# Editing a minibinder against a bacterial cytosine methyltransferase

Our target is a bacterial cytosine methyltransferase: MRLHNRKSLKQRRKELRNSATPAEAQLWNALKKRQLAGRKFRRQHSIGPYIVDFYCPDERLAIELDGASHDGPLRSEYDAERQAYLEAKDIRVIRFENKQVFEDPDGVLAYIEKQFRE

Our starting binder is: MSLEEKISKEIAKLMEKELKKVIKKHKGDKSVSTYDLMDEAFKKVTNKIFKKYGPSEELLDLLDDGMVEYEKKYKAEQ

Predicted complex (target, then binder):
Amino acid sequence: MRLHNRKSLKQRRKELRNSATPAEAQLWNALKKRQLAGRKFRRQHSIGPYIVDFYCPDERLAIELDGASHDGPLRSEYDAERQAYLEAKDIRVIRFENKQVFEDPDGVLAYIEKQFRE
Amino acid sequence: MSLEEKISKEIAKLMEKELKKVIKKHKGDKSVSTYDLMDEAFKKVTNKIFKKYGPSEELLDLLDDGMVEYEKKYKAEQ
């Protein structure tokens, strides 16, 4: 079935814009097309009510990129609920700060690859 | 030259233009990192490209490639 309504197109534009950060660009450029140890990654992947920045199905590994402006009590509770949900689904979650990815991409990739079980 | 090559060149030109504007905007503000400057510029370029050609995953891939390529150029010039 195809989506034809204007609301769906507007929502897609918002999702694509939210993905456009230098950190996400750099990491996706290195993960796409099975470049990291042959693993397929998906970006902006839905797991239940949550969207993770990158997801590798074969490893059940989610990757989250975090900006500097997310600290707060409501953020902490949301993060705990999100973490518990993903853990209940047997999904490992690793997190990087955007500036970490930007400043040390090779170190980030090495850490991700180290999480692979094969 | 393919449409993708034309768009990629347009992205590269826009990245240079928008980053110059963002750097000038934040001149003298040491609290703004190189990442923050590039992030602001990249968002502006992304918005212009999506407005002109319509949003798509393929277009986001071209933007990502352009961002990574420009970052390498920028660091080499510093």

Every structure and every effect on binding here is a computed prediction, not a measurement.

## Trial 1: Y35I/F50I/L60F

We begin with three hydrophobic swaps in the binder. Y35 lies against the target's P22, A23, N98, K99 and F102. F50 meets target L16 and R17, and L60 meets target A20 and R43.

The result is a large predicted loss, and the starting design remains our baseline. The variant cannot be placed reliably on the target. Perhaps isoleucine cannot cover what the rings cover, but any of the three edits could be responsible.

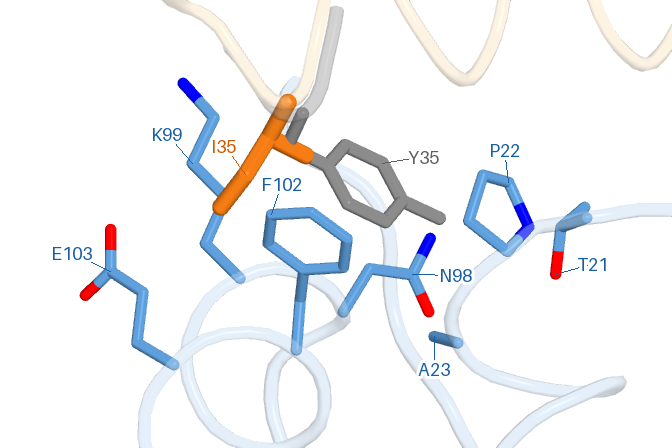
Y35I is overlaid on the baseline pose near target P22, A23 and F102, with the old side chain gray, the new one orange and target residues blue. The close-ups each come from a single predicted structure, whose polar contacts are dashed; some don't hold up in repeat predictions, and the text doesn't count them.

## Trial 2: S33D/N47D/V68P

The binder's loop residue S33 grazes target K99. N47, in helix 2, hydrogen-bonds to target R17, and V68, in helix 3, rests against target A25 and N29.

This set is predicted to be very harmful, leaving no dependable binding arrangement. Proline is a natural suspect because it interrupts a helix's backbone hydrogen bonds, though we never see that edit alone.

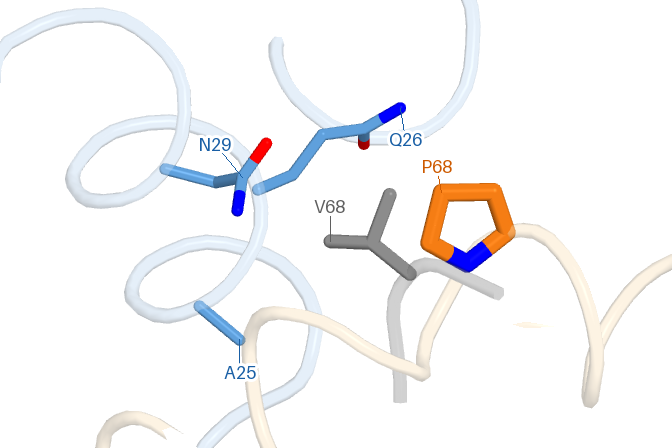
V68P is laid onto the baseline pose beside target A25, Q26 and N29.

## Trial 3: F42V

Now take a single edit in helix 2, where the binder's F42 covers target A20 and T21.

We get a large predicted loss, and the binder's position becomes uncertain. Valine is still hydrophobic, so that property alone seems insufficient. The site probably needs the ring's reach and breadth.

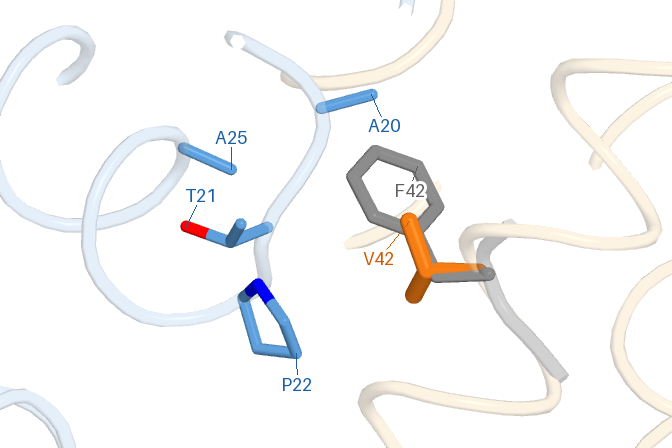
F42V is overlaid on the baseline pose near target A20, T21 and P22.

## Trial 4: D36Q/E57L/V68Q

The binder's D36 forms a salt bridge with target K99. In helix 3, E57 just brushes target L16, while V68 contacts target A25 and N29.

Together these edits are predicted to be strongly harmful, with no trustworthy complex to inspect. Removing two negative charges may matter on a target so rich in lysine and arginine, as may making position 68 polar.

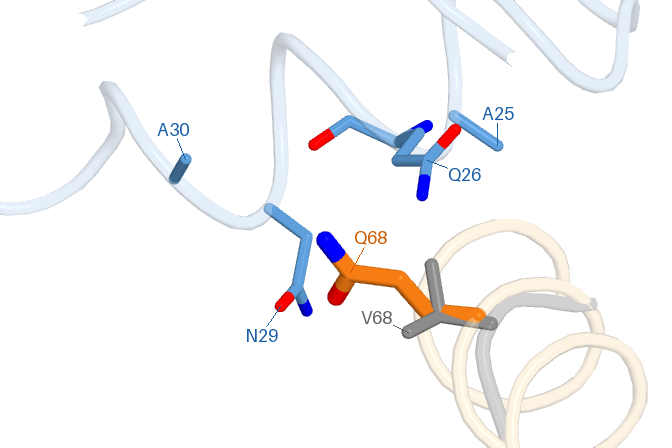
V68Q appears on the baseline pose with target A25, Q26 and N29.

## Trial 5: N47G/E57R/L60F

Here we change the binder's N47, which hydrogen-bonds to target R17; E57, at the edge of target L16; and L60, which leans on target A20 and R43.

The predicted loss is large, and the docking is unresolved. Glycine could loosen helix 2, arginine could repel the target's arginines, or phenylalanine could crowd its site. We cannot separate these possibilities.

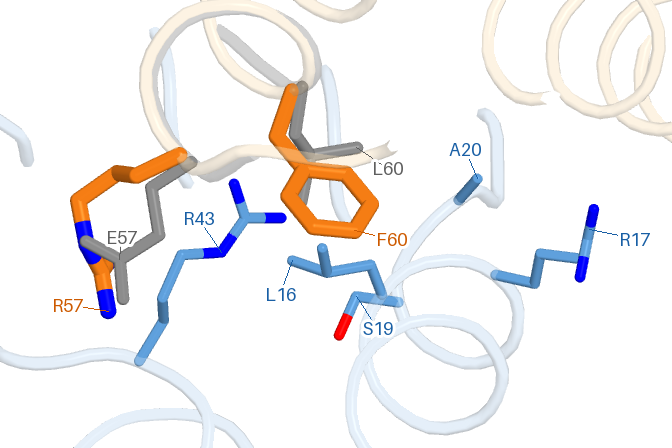
L60F and E57R are overlaid on the baseline pose near target L16, R17, A20 and R43.

## Trial 6: F42E/N47Q/K75Y

On the binder, F42 sits over target A20 and T21, and N47 bonds to target R17. K75, late in helix 3, touches target F102 and hydrogen-bonds to its backbone.

This combination is predicted to be very harmful and yields no credible placement. Trading the ring at 42 for a charge is a plausible cause, given F42V, although the other edits may contribute.

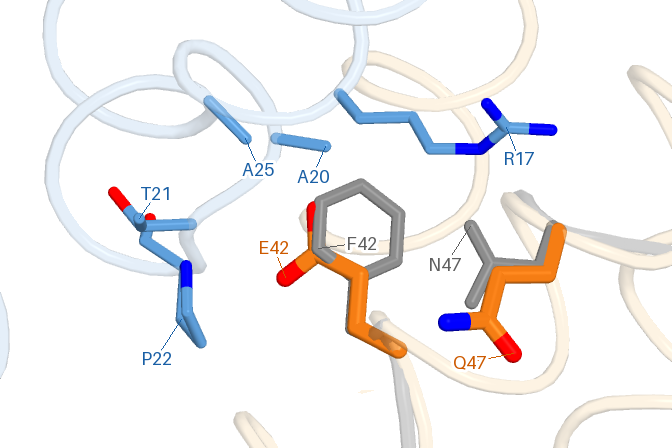
F42E and N47Q are set on the baseline pose beside target R17, A20 and T21.

## Trial 7: D39E

The binder's D39, in helix 2, contacts target P22. Glutamate keeps its charge and adds one methylene.

This is a predicted gain, and D39E enters the baseline. E39 still meets target P22, while binder Y35 adds a hydrogen bond to the backbone of target A23, and binder F42 now reaches target P22. The longer side chain may help helix 2 settle, so that its neighbors benefit.

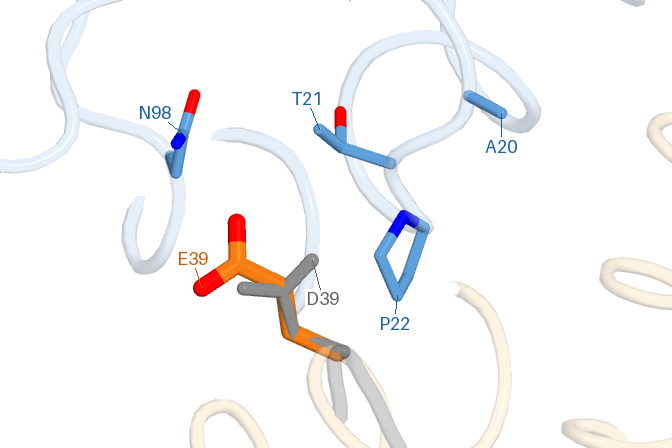
D39E is shown with target T21, P22 and N98.

## Trial 8: E57W

In our new baseline, the binder's E57 makes a salt bridge with target R12.

Tryptophan here brings a large predicted loss, with a pose too uncertain to read. The likely explanation is that it removes an acid from a positively charged neighborhood and adds bulk that is hard to accommodate.

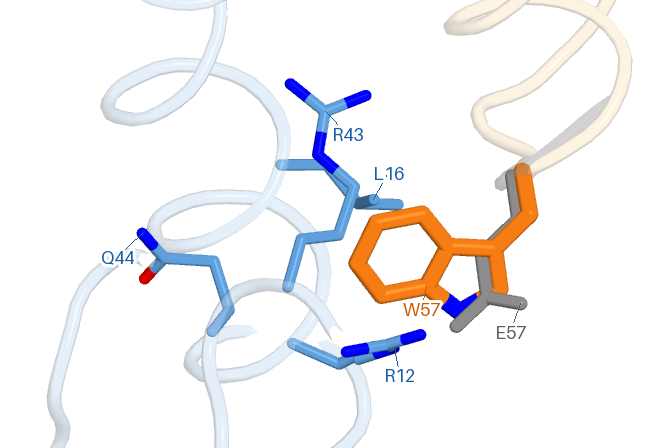
E57W is laid onto the baseline pose near target R12, L16 and R43.

## Trial 9: T34Q/E39P/F42Q

All three positions belong to the binder's helix 2. T34 skims target F102, E39 meets target P22, and F42 spans target A20, T21 and P22.

The edits are predicted to be severely harmful, and no reliable complex emerges. Proline may distort the helix just as the ring at 42 disappears, but we cannot divide the blame.

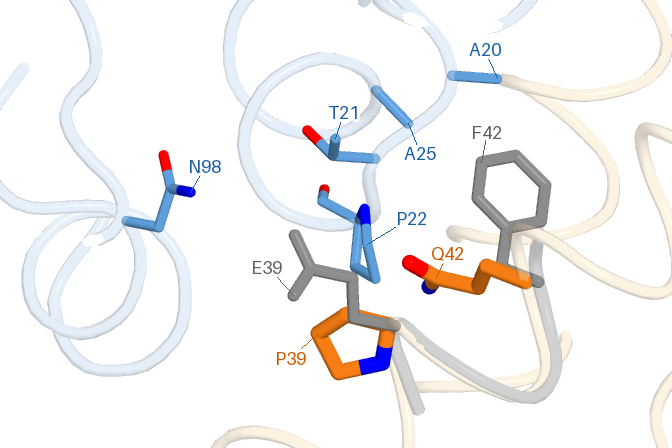
F42Q and E39P are overlaid on the baseline pose by target A20, T21 and P22.

## Trial 10: D61K

Next comes a charge reversal in helix 3, where the binder's D61 hydrogen-bonds to target W28.

The outcome is a large predicted loss, without a settled binding position. Lysine cannot accept a hydrogen bond from tryptophan's ring NH, and it may also be repelled by the target's nearby K32 and R43.

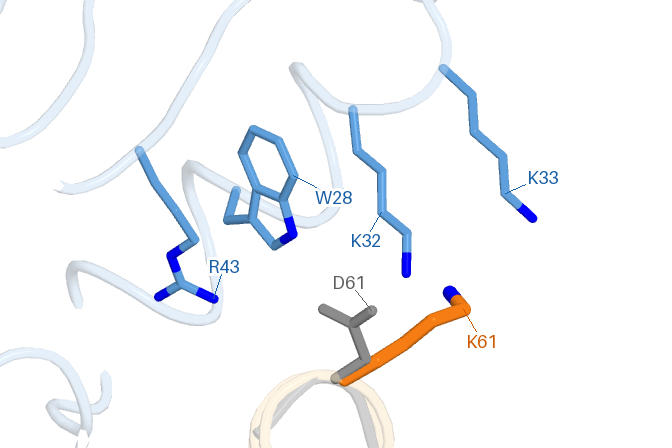
D61K appears on the baseline pose with target W28, K32 and R43.

## Trial 11: E71S

Farther along helix 3, the binder's E71 lies against target F102.

Shortening it to serine is predicted to be harmless but brings no gain, so the baseline keeps E71. S71 still touches target F102, which suggests that this contact needs neither the charge nor the length of glutamate.

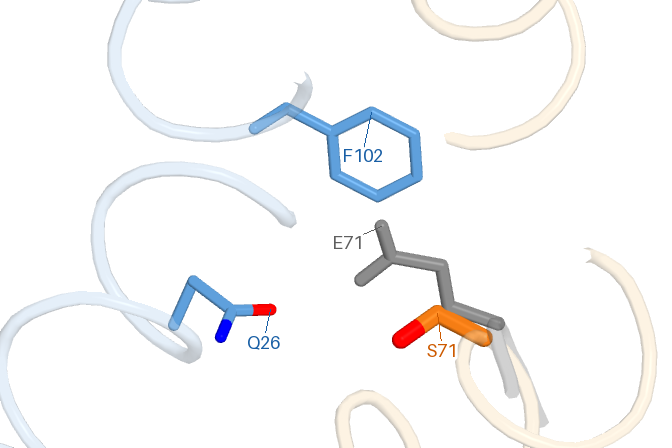
E71S is shown beside target Q26 and F102.

## Trial 12: S56E

The binder's S56 sits in the loop before helix 3, in glancing contact with target L16.

Glutamate gives a predicted loss, and we keep serine. E56 finds no consistent partner, and binder L60 loses its contact with target A20. The edit may shift the start of the helix while offering nothing in return.

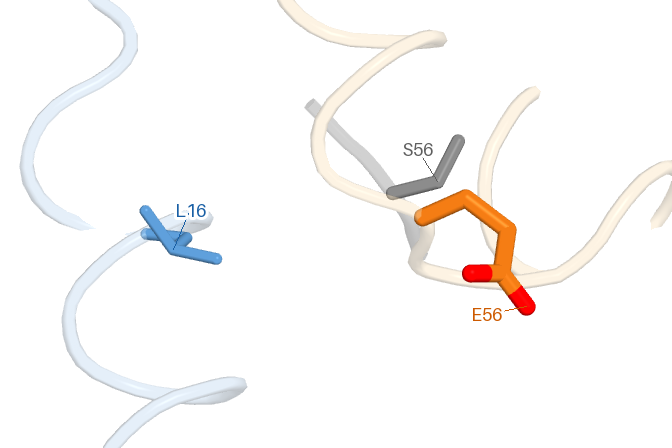
S56E is shown near target L16.

## Trial 13: T46Q/E57D/D64E

In helix 2, the binder's T46 touches target A20. In helix 3, E57 pairs with target R12, while D64 contacts target A25 and forms a salt bridge with target R43.

The set is predicted to be neutral, so the baseline stands. Q46 hydrogen-bonds to the backbone of target A20, D57 pairs with target R17 instead, and E64 adds target A20 to its partners. Binder L60 gains target R17, but binder F50 loses target L16 and R17, and binder P55 loses target R13. These changes seem to cancel.

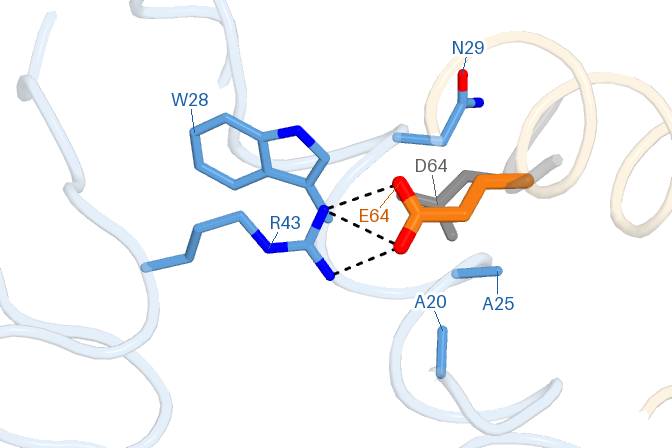
D64E is shown among target A20, A25, W28 and R43.

## Trial 14: F42L/E57W/D61L

Recall that the binder's F42 covers target A20 through P22, E57 pairs with target R12, and D61 bonds to target W28.

Replacing all three produces a large predicted loss and no interpretable interface. E57W is already strongly harmful in prediction by itself, so we learn little about either leucine.

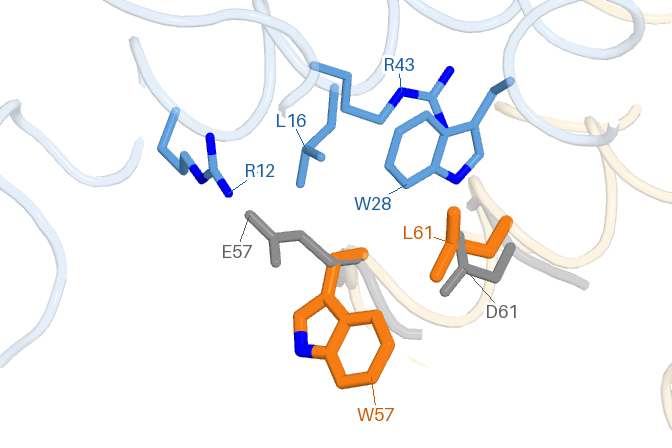
E57W and D61L are overlaid on the baseline pose near target R12, W28 and R43.

## Trial 15: D64F/M67L/E71Y

These edits follow one face of the binder's helix 3. D64 touches target A25 and pairs with target R43, M67 meets target P22 and A25, and E71 meets target F102.

The trio is predicted to be helpful, and all three join the baseline. F64 spreads across target A20, E24, A25, W28 and R43, while L67 and Y71 keep their predecessors' partners. The salt bridge from position 64 is gone, but binder E57 now makes one with target R43. Broader packing by the new phenylalanine is an appealing explanation, though this trial does not isolate it.

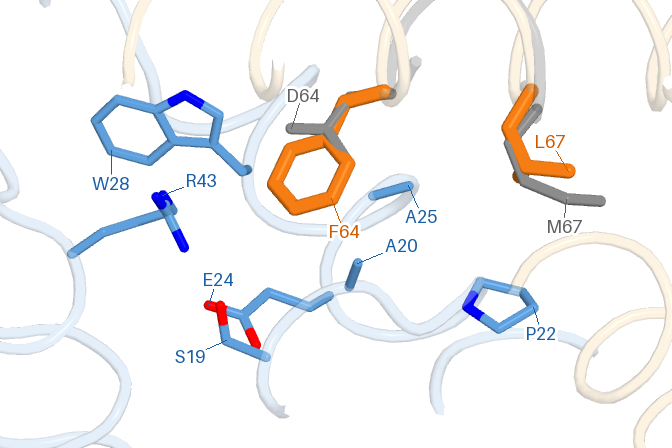
D64F and M67L are shown with target P22, E24, A25, W28 and R43.

## Trial 16: P55L

Back in the loop, the binder's P55 rests against target R13.

Leucine is predicted to be harmless, with no real gain, and is not carried forward. L55 reaches target R13, L16 and R17, but binder F50 loses target L16. One hydrophobic contact may simply be replacing another.

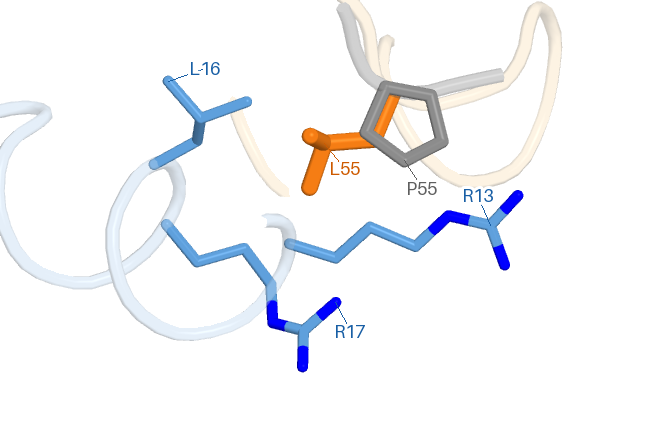
P55L is shown beside target R13, L16 and R17.

## Trial 17: P55D/E57D/D61E

The binder's P55 touches target R13, E57 has salt bridges to target R12 and R43, and D61 hydrogen-bonds to target W28.

We see a predicted gain, and this variant becomes the baseline. D55 contacts target K14 and pairs with target R17, while D57 bridges target R17 and R43. E61 keeps the bond to target W28 and adds a salt bridge to target K32. Binder F50 and L60 both leave target L16, picking up target N18 and R17 respectively. Better matching of acids to the target's positive charges probably explains the gain, which belongs to the set as a whole.

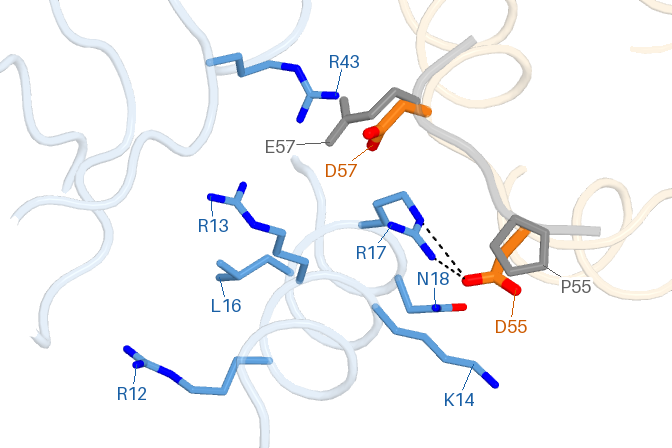
E57D and P55D are shown with target R12, K14, R17 and R43.

## Trial 18: D55E/D57E/F64N

The binder's D55 contacts target K14 and R17, D57 pairs with target R17 and R43, and F64 covers the patch around target A25 and W28.

The predicted loss is large, so the baseline holds. E55 keeps only target R17, E57 only target R43, and N64 only target A25. Binder F50, L60 and V68 also lose contacts, and new ones from binder T46, E61 and D65 apparently fail to compensate. Losing the ring's coverage is a likely cause, although the longer acids may fit less well too.

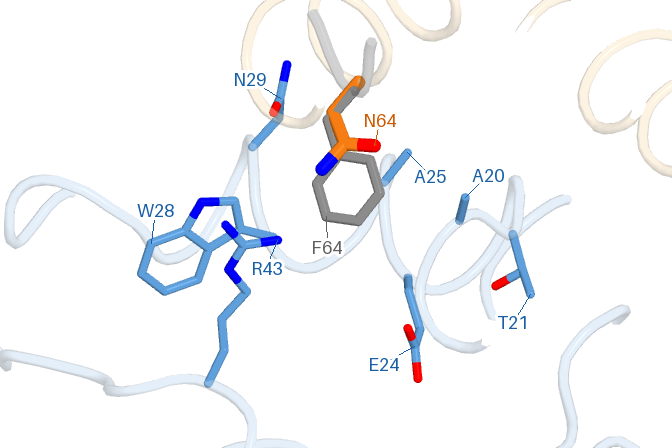
F64N is shown among target A20, E24, A25, W28 and R43.

## The design with D39E/P55D/E57D/D61E/D64F/M67L/E71Y

The best design overall comes from trial 17 and includes the edits of trials 7 and 15. It represents a large predicted gain over the start, with a confidently modelled interface.

Its sequence is: MSLEEKISKEIAKLMEKELKKVIKKHKGDKSVSTYDLMEEAFKKVTNKIFKKYGDSDELLELLFDGLVEYYKKYKAEQ

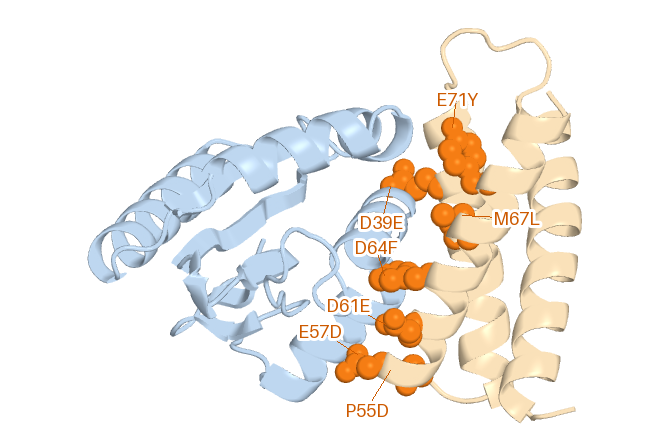
The whole final complex shows the target in pale blue and the binder in pale orange, with side chains that differ from the start as orange spheres.

So what does this target want? The predictions favor aromatic and hydrophobic coverage of its A20 to W28 stretch and its F102. The binder supplies this with Y35, M38 and F42 in helix 2, and L60, F64, L67, V68 and Y71 in helix 3. The evidence for a large side chain is most direct at 42, whereas 71 appears tolerant. At binder position 39, glutamate is favored over aspartate.

Around that core, the predictions favor acids with specific partners: binder D55 and D57 toward target R17, D57 also toward target R43, E61 toward target W28 and K32, and the retained D65 and D36 toward target K32 and K99 respectively.

They disfavor shrinking binder F42 to valine, placing tryptophan at 57 or lysine at 61, and adding an unpartnered acid at 56. Prolines within the contacting helices and asparagine in place of F64 also look worth avoiding, although that evidence comes only from combined edits.